Substitutions in a minibinder against a DUF995 domain-containing protein

The target was a DUF995 domain-containing protein from Rhodobacterales.

Target sequence: MAVAGGWMSWHSHFMRMFAFIFFALVPSLAHAAMTAEEFDAYTKGKTFIYGAGGAPYGIEQYLDNRRVRWSFVEGECQEGEWFEEDGLICFVYDTEPEPQCWSFEAGPDGLIARFENDPTEVELYEAGQSETPLICPGPDVGV

Starting binder: DPDEEDRIFRRFGNFAGFLESLPRLARQFGFDPDDPEVRKLSRQEQLEAELRIFFEAFGDGMSPEAKERLLARIRQ

Co-folded model of the target and the binder:
């Protein structure tokens, strides 16, 4: 999973004060960061659409051996792999050797991911998943 | 169920945002806009074809009724 450009963090926001005195008496296994094994089991063999701020952000296909193919909605495909480091899921791509690390959790509507390399506050969410492969028409030089 | 349709649109912001992304998404899953048979279609018919590709790829949790409602909205 790659982050487009490094600029344009907006959204300073006033902090909402919400006092809640409420206690949940029911034990809740709220979300916890996914382990590598959980992430692999959830994603392997599938293609995911990730959204940000209400729009499609990118598409990632998860292959065997923790390999990935990523495309921004308007971009060419990038190939890479993911690995776990310090409880994060880190991606490295052929075109971007610096690892890009995310914390993933399973929400009620799918994955939620937060970018951890930089205080950019980038948050992506699972907008869809499929077993259909990502089609990469870009410069497939092996032809 | 209207909640199904709303869930899809919430993930894309709104229906207009979804429609704006749909041609690019469909190409990523095999829709070929340069196919001679596709080029005979009206713009409306092409959007319907793109939506059907989207449903085949990501529509597994949608009822047939929800899919038809989205198709009807595109025809609007």
């Amino acid at each position: 999973m790659a982050v487009a450009g490094g600029w344009m963090s907006w959204h300073s926001h006033f902090m909402r004060m919400f006092a809640f005195i409420f206690f949940a008496l029911v034990p809740s296994l709220a979300h916890a960061a996914m382990t590598a094994e959980e992430f692999d089991a959830y994603t392997k063999g599938k293609t995911f659409i990730y959204g940000a701020g209400g729009a499609p952000y990118g598409i990632e296909q998860y292959l065997d051996n923790r390999r990935v193919r990523w495309s921004f909605v308007e971009g060419e495909c990038q190939e890479g792999e993911w690995f776990e480091e310090d409880g994060l899921i880190c991606f490295v791509y052929d075109t971007e050797p610096e690892p890009q690390c995310w914390s993933f959790e399973a929400g009620p509507d799918g994955l939620i991911a937060r970018f951890e390399n930089d205080p950019t506050e980038v948050e992506l969410y699972e907008a869809g998943q499929s077993e259909t492969p990502l089609i990469c028409p870009g410069p497939d030089v092996g032809v | 169920d209207p909640d199904e349709e709303d869930r899809i649109f919430r993930r894309f912001g709104n229906f207009a945002g979804f429609l704006e992304s749909l041609p690019r998404l469909a190409r990523q899953f095999g829709f070929d806009p340069d196919d001679p048979e596709v080029r005979k279609l009206s713009r409306q018919e092409q959007l319907e074809a793109e939506l059907r590709i989207f449903f085949e790829a990501f529509g597994d949790g949608m009822s047939p009724e929800a899919k038809e409602r989205l198709l009807a909205r595109i025809r609007q």

All structures and binding effects were predicted rather than measured, and may be mistaken.

1. The first mutant combined R11W, L25W, F29D and F58M. On the target, Arg11 had hydrogen-bonded to Asp109 and Tyr125, Leu25 had touched Ile59, Phe29 had lain against Thr47, Ile59 and Thr132–Leu134, and Phe58 against Ile49 and Gly128–Ser130. The mutant ranked worse than the starting design, which remained the reference. It could not be placed reliably; a charge on Phe29's largely nonpolar patch was one plausible cause.

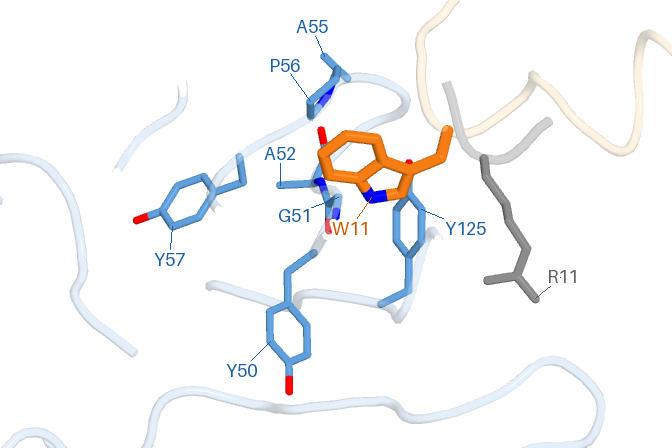
R11W overlaid on the earlier pose near target Pro56 and Tyr125, with the old side chain gray, the new orange and target residues blue. Each close-up shows one of several predicted models, with close polar atoms joined by dashes; a bond that most other predictions lack is treated as absent in the text.

2. R10K and E56N altered residues with little target contact, while F29L and F58L replaced both well-packed phenylalanines. Binding was predicted to diminish. The pose was uncertain, but leucine, although hydrophobic, may have covered too little of the surface left by the rings.

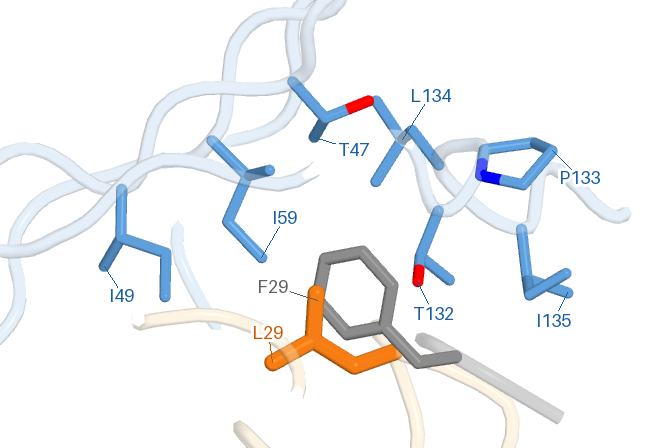
F29L with target Thr47, Ile59 and Leu134.

3. R24M removed an arginine that lay against target Val73 and formed a salt bridge with Glu74. The mutant ranked about level with the reference and was not kept. No dependable pose emerged, though the result suggested that the salt bridge contributed little.

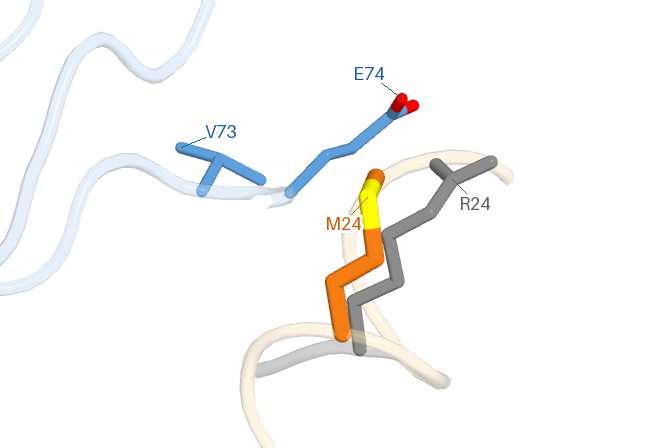
R24M with target Val73 and Glu74.

4. Q28H, E56Y, A57Y and F58V came together. Gln28 had touched target Ile59 and Leu134 and paired backbones with Ile135, Ala57's backbone had bonded to Ser130, and Glu56 had grazed Thr132. The mutant scored below the reference. Its placement was unresolved, but valine probably could not fill the space Phe58 vacated.

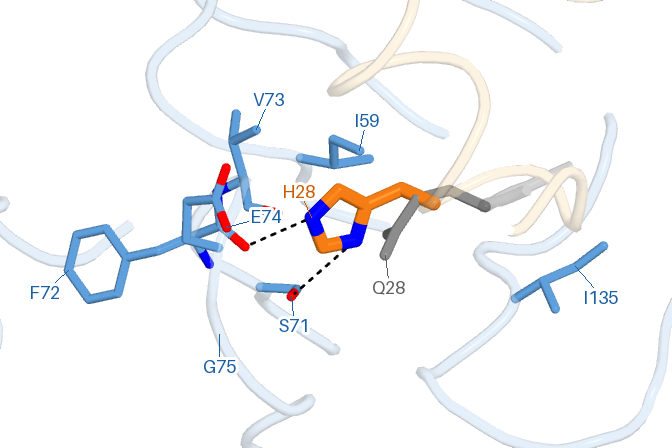
Q28H with target Ile59, Ser71 and Ile135.

5. E56D shortened an acidic side chain that only brushed target Thr132. The modelled interaction was essentially unchanged, and the reference stood. Aspartate made the same marginal contact, consistent with a peripheral position.

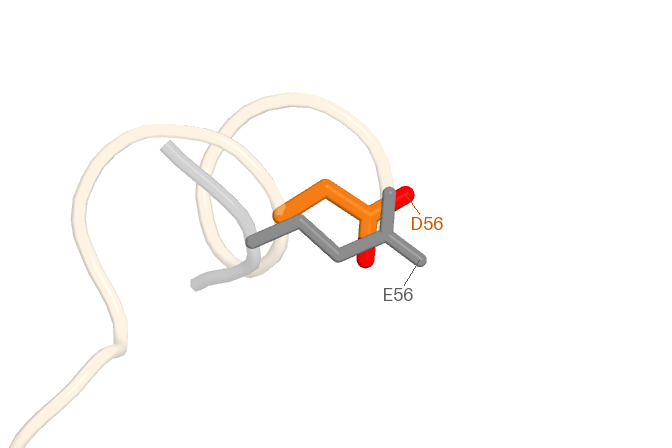
E56D, with no target residue near enough to be drawn.

6. R7E reversed a charge at the fringe of target Asp109, while F29K, A57I and F58I altered the residues meeting target Ile49, Ile59 and Gly128–Leu134. This mutant was expected to be a weaker binder. With no trustworthy pose, repulsion from Asp109 and loss of aromatic packing both remained possible explanations.

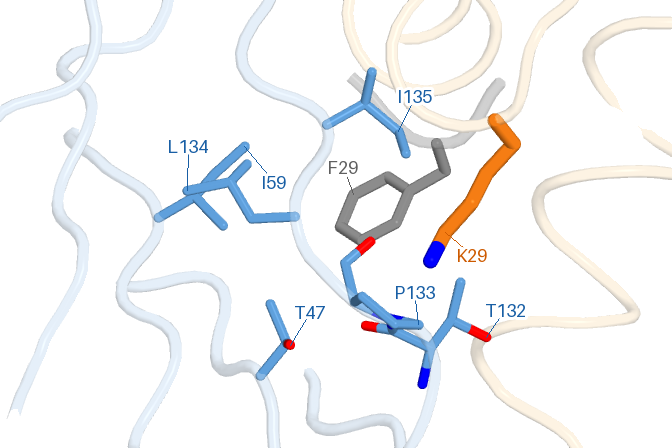
F29K overlaid on the earlier pose, with target Thr47, Ile59 and Leu134.

7. R11N, Q28T, F29L and F58T shrank residues that had contacted target Asp109, Leu134, Ile59 and Ile49, respectively. The modelled interaction got weaker. The binding mode was unclear, but smaller side chains presumably buried less target surface.

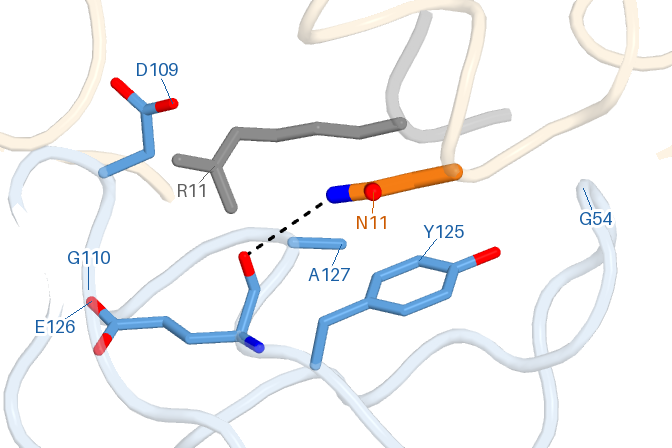
R11N with target Asp109, Tyr125 and Ala127.

8. R24T put a short polar residue in place of the arginine beside target Val73 and Glu74. It ranked far better and became the reference. Thr24 packed against Val73 and hydrogen-bonded to its backbone, while binder Phe12 gained target Ile49 and Ala55. Since long methionine had made no difference, a compact side chain may have let the helix settle more snugly.

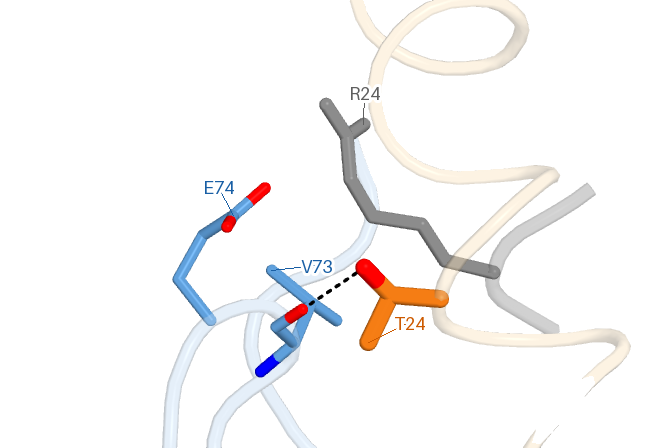
R24T with target Val73 and Glu74.

9. Q28H was tested alone, at a glutamine that now hydrogen-bonded to target Ser71 while still contacting Leu134 and Ile135. It scored below the reference. Histidine kept those last contacts and touched Ile59, but lost the Ser71 bond. Binder Phe12 also left target Ile49 and Ala55, and binder Asn14 lost its backbone bond to Gly54, suggesting that the ring shifted the binder.

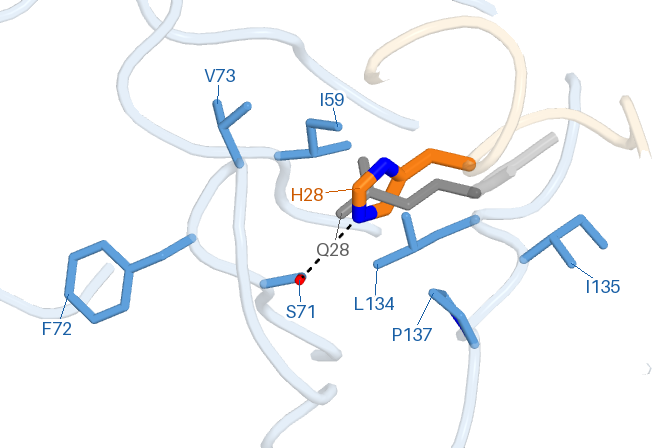
Q28H with target Ile59, Ser71 and Leu134.

10. R10K, G13D, N14H and F29R were combined. Arg10 had grazed target Asp109, loop residues Gly13 and Asn14 had made backbone bonds with Gly54, and Phe29 had covered the patch around Ile59. Binding was predicted to diminish sharply. No credible pose was found; a side chain at position 13 may have disturbed the loop, and arginine seemed ill suited to the nonpolar patch.

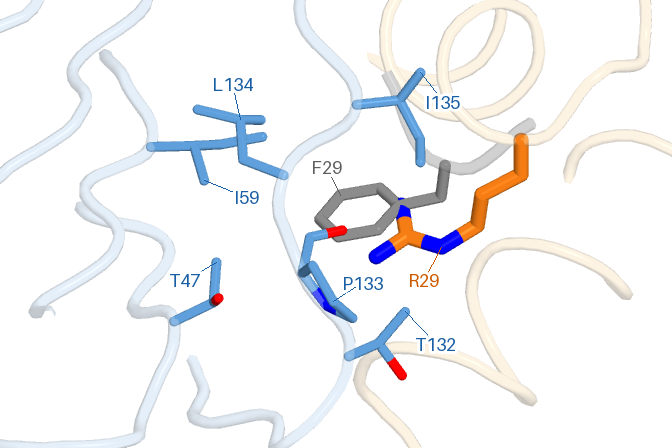
F29R overlaid on the earlier pose, with target Ile59, Pro133 and Leu134.

11. The next mutant carried R11K, T24A, Q28H and A57V. Arg11 had bonded to the target backbone at Asp109, Tyr125 and Glu126, Thr24 to Val73, Gln28 to Ser71 and Ile135, and Ala57 to Ser130. The modelled interaction got stronger, and all four were carried forward. Lys11 kept its predecessor's bonds and packed against Tyr125, Val57 reached Thr132, and binder Arg27 bonded to target Gly75. Ala24 barely reached Val73, whose backbone now bonded to His28. Alanine may have made room for the histidine, which had ranked worse alone, but no substitution could be credited individually.

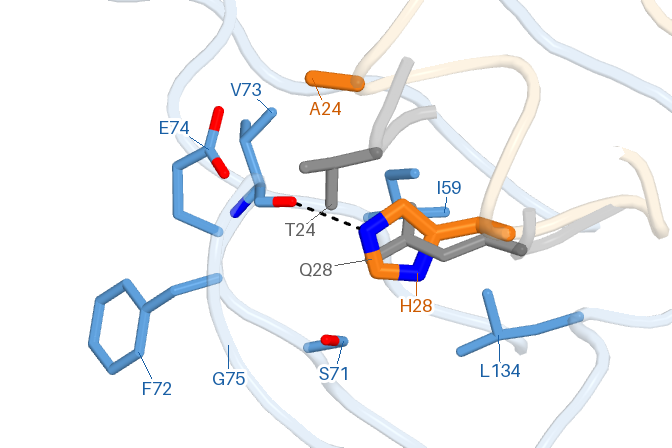
Q28H and T24A with target Ser71, Val73 and Glu74.

12. F12W, R27F, E56D and F58K followed. Phe12 had rested on target Pro56 and Ala127, Arg27 had bonded to Gly75, Phe58 had covered Ile49 and Gly128–Ser130, and Glu56 had lacked a steady partner. The mutant ranked far worse. Although Trp12 added target Ala55 and Phe27 met Pro137, Lys58 retained only Gln129, and binder Val57 lost its bond to Ser130. Loosening of this end of the interface probably outweighed the gains.

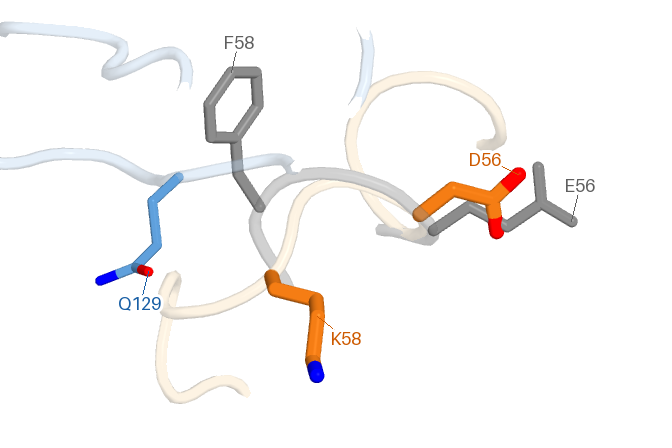
F58K and E56D with target Gln129, the old binder overlaid on the new pose.

13. S21A removed a hydroxyl from a residue lying against target Pro56. It scored about the same as the reference and was not adopted. Alanine kept that contact, so the hydroxyl appeared dispensable. The binder's loop gained contacts with target Gly54 and Ala55, perhaps offset by the loss of Arg27's bond to Gly75.

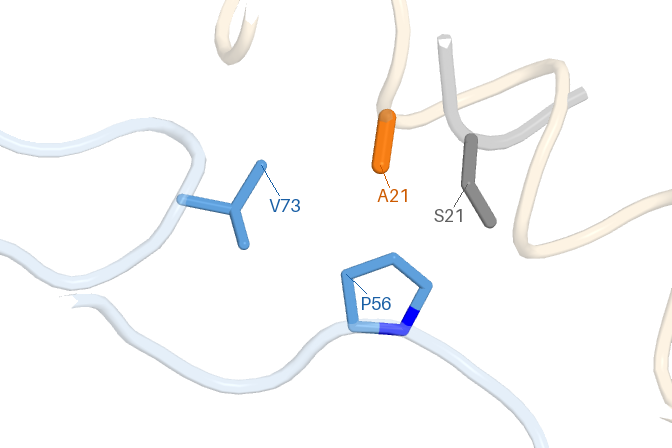
S21A with target Pro56 and Val73.

14. S21A returned alongside I8F, L25I and R52F. Ser21 had touched target Pro56 and Leu25 had touched Ile49, whereas Ile8 and Arg52 had no persistent target contact. The set was predicted to boost binding and became the reference. Ile25 spanned Ile49 and Pro56, and the loop again engaged Gly54 and Ala55. Better hydrophobic packing by isoleucine was a plausible cause, although the new phenylalanines, neither steadily touching the target, could have acted through the binder's fold.

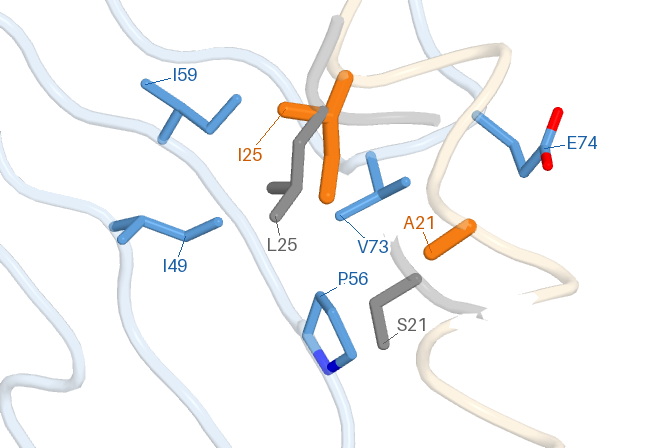
L25I and S21A with target Ile49, Pro56 and Ile59.

15. K11R, F18I, R27L and V57K were made together. Lys11 had engaged target Asp109 and Tyr125–Ala127, Phe18 had lain on Pro56, Val57 had met Ser130 and Thr132, and Arg27 no longer had a steady partner. The mutant was expected to be a much weaker binder. Lys57 gained a hydrogen bond to Thr132, but Arg11 lacked the bonds to the Asp109 and Glu126 backbones, Ile18 scarcely reached Pro56, and unchanged Phe29 lost target Thr47 and Ile59. These scattered losses suggested a looser overall fit.

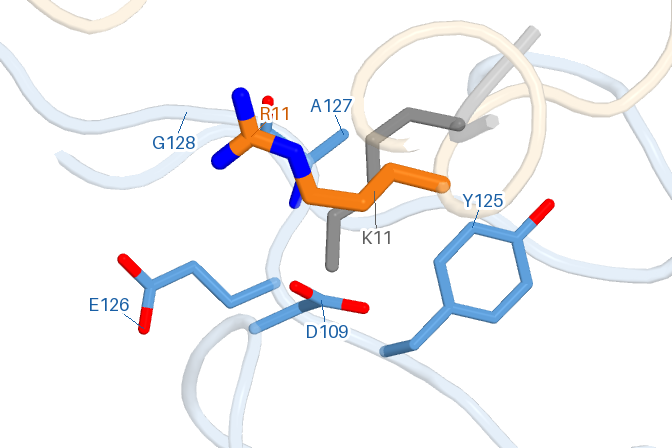
K11R with target Asp109, Tyr125 and Glu126.

16. F12Y and G13V altered the loop lying on target Gly54–Pro56, while F29W and F58R replaced the rings on Ile59 and Ile49. The mutant scored far below the reference. Its pose could not be established; crowding by valine or tryptophan, or a charge beside Ile49, might each have contributed.

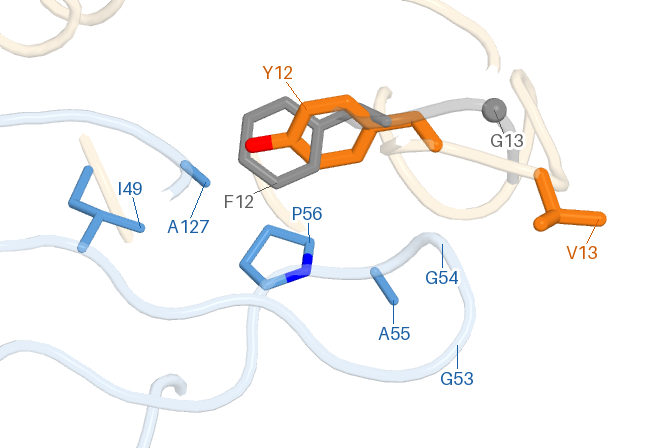
F12Y and G13V with target Gly54, Ala55 and Pro56.

Mutant 14 was the best design overall and ranked far better than the start, with a confidently predicted interface. It carried I8F, R11K, S21A, R24A, L25I, Q28H, R52F and A57V.

Final binder: DPDEEDRFFRKFGNFAGFLEALPAIARHFGFDPDDPEVRKLSRQEQLEAELFIFFEVFGDGMSPEAKERLLARIRQ

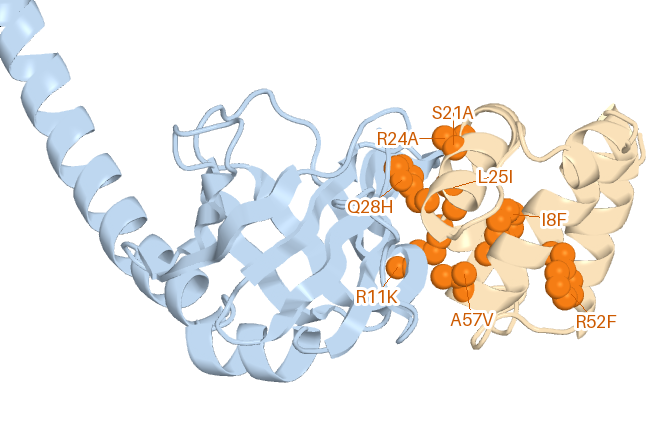
The final complex, with the target pale blue, the binder pale orange and side chains differing from the start as orange spheres.

The predictions favored hydrophobic coverage of the target's strands: binder Phe29 on Thr47, Ile59 and Thr132–Leu134, Phe58 on Ile49 and Gly128–Ser130, and Phe12, Phe18, Ala21 and Ile25 around Pro56. Every mutant replacing Phe29 or Phe58 ranked worse, though neither was changed alone. Position 24 favored a small residue beside target Val73 over a salt bridge to Glu74, the clearest isolated effect.

Polar contacts completed the modelled interface. Binder Gly13 and Asn14 paired with target Gly54, Val57's backbone bonded to Ser130, and basic Arg7, Arg10 and Lys11 faced Asp109 and Glu126. Position 28 bonded to target Ser71 and Ile135, with histidine favored only in combination. The predictions argued against shrinking the interface phenylalanines, putting charges at positions 29 or 58, and replacing Gly13.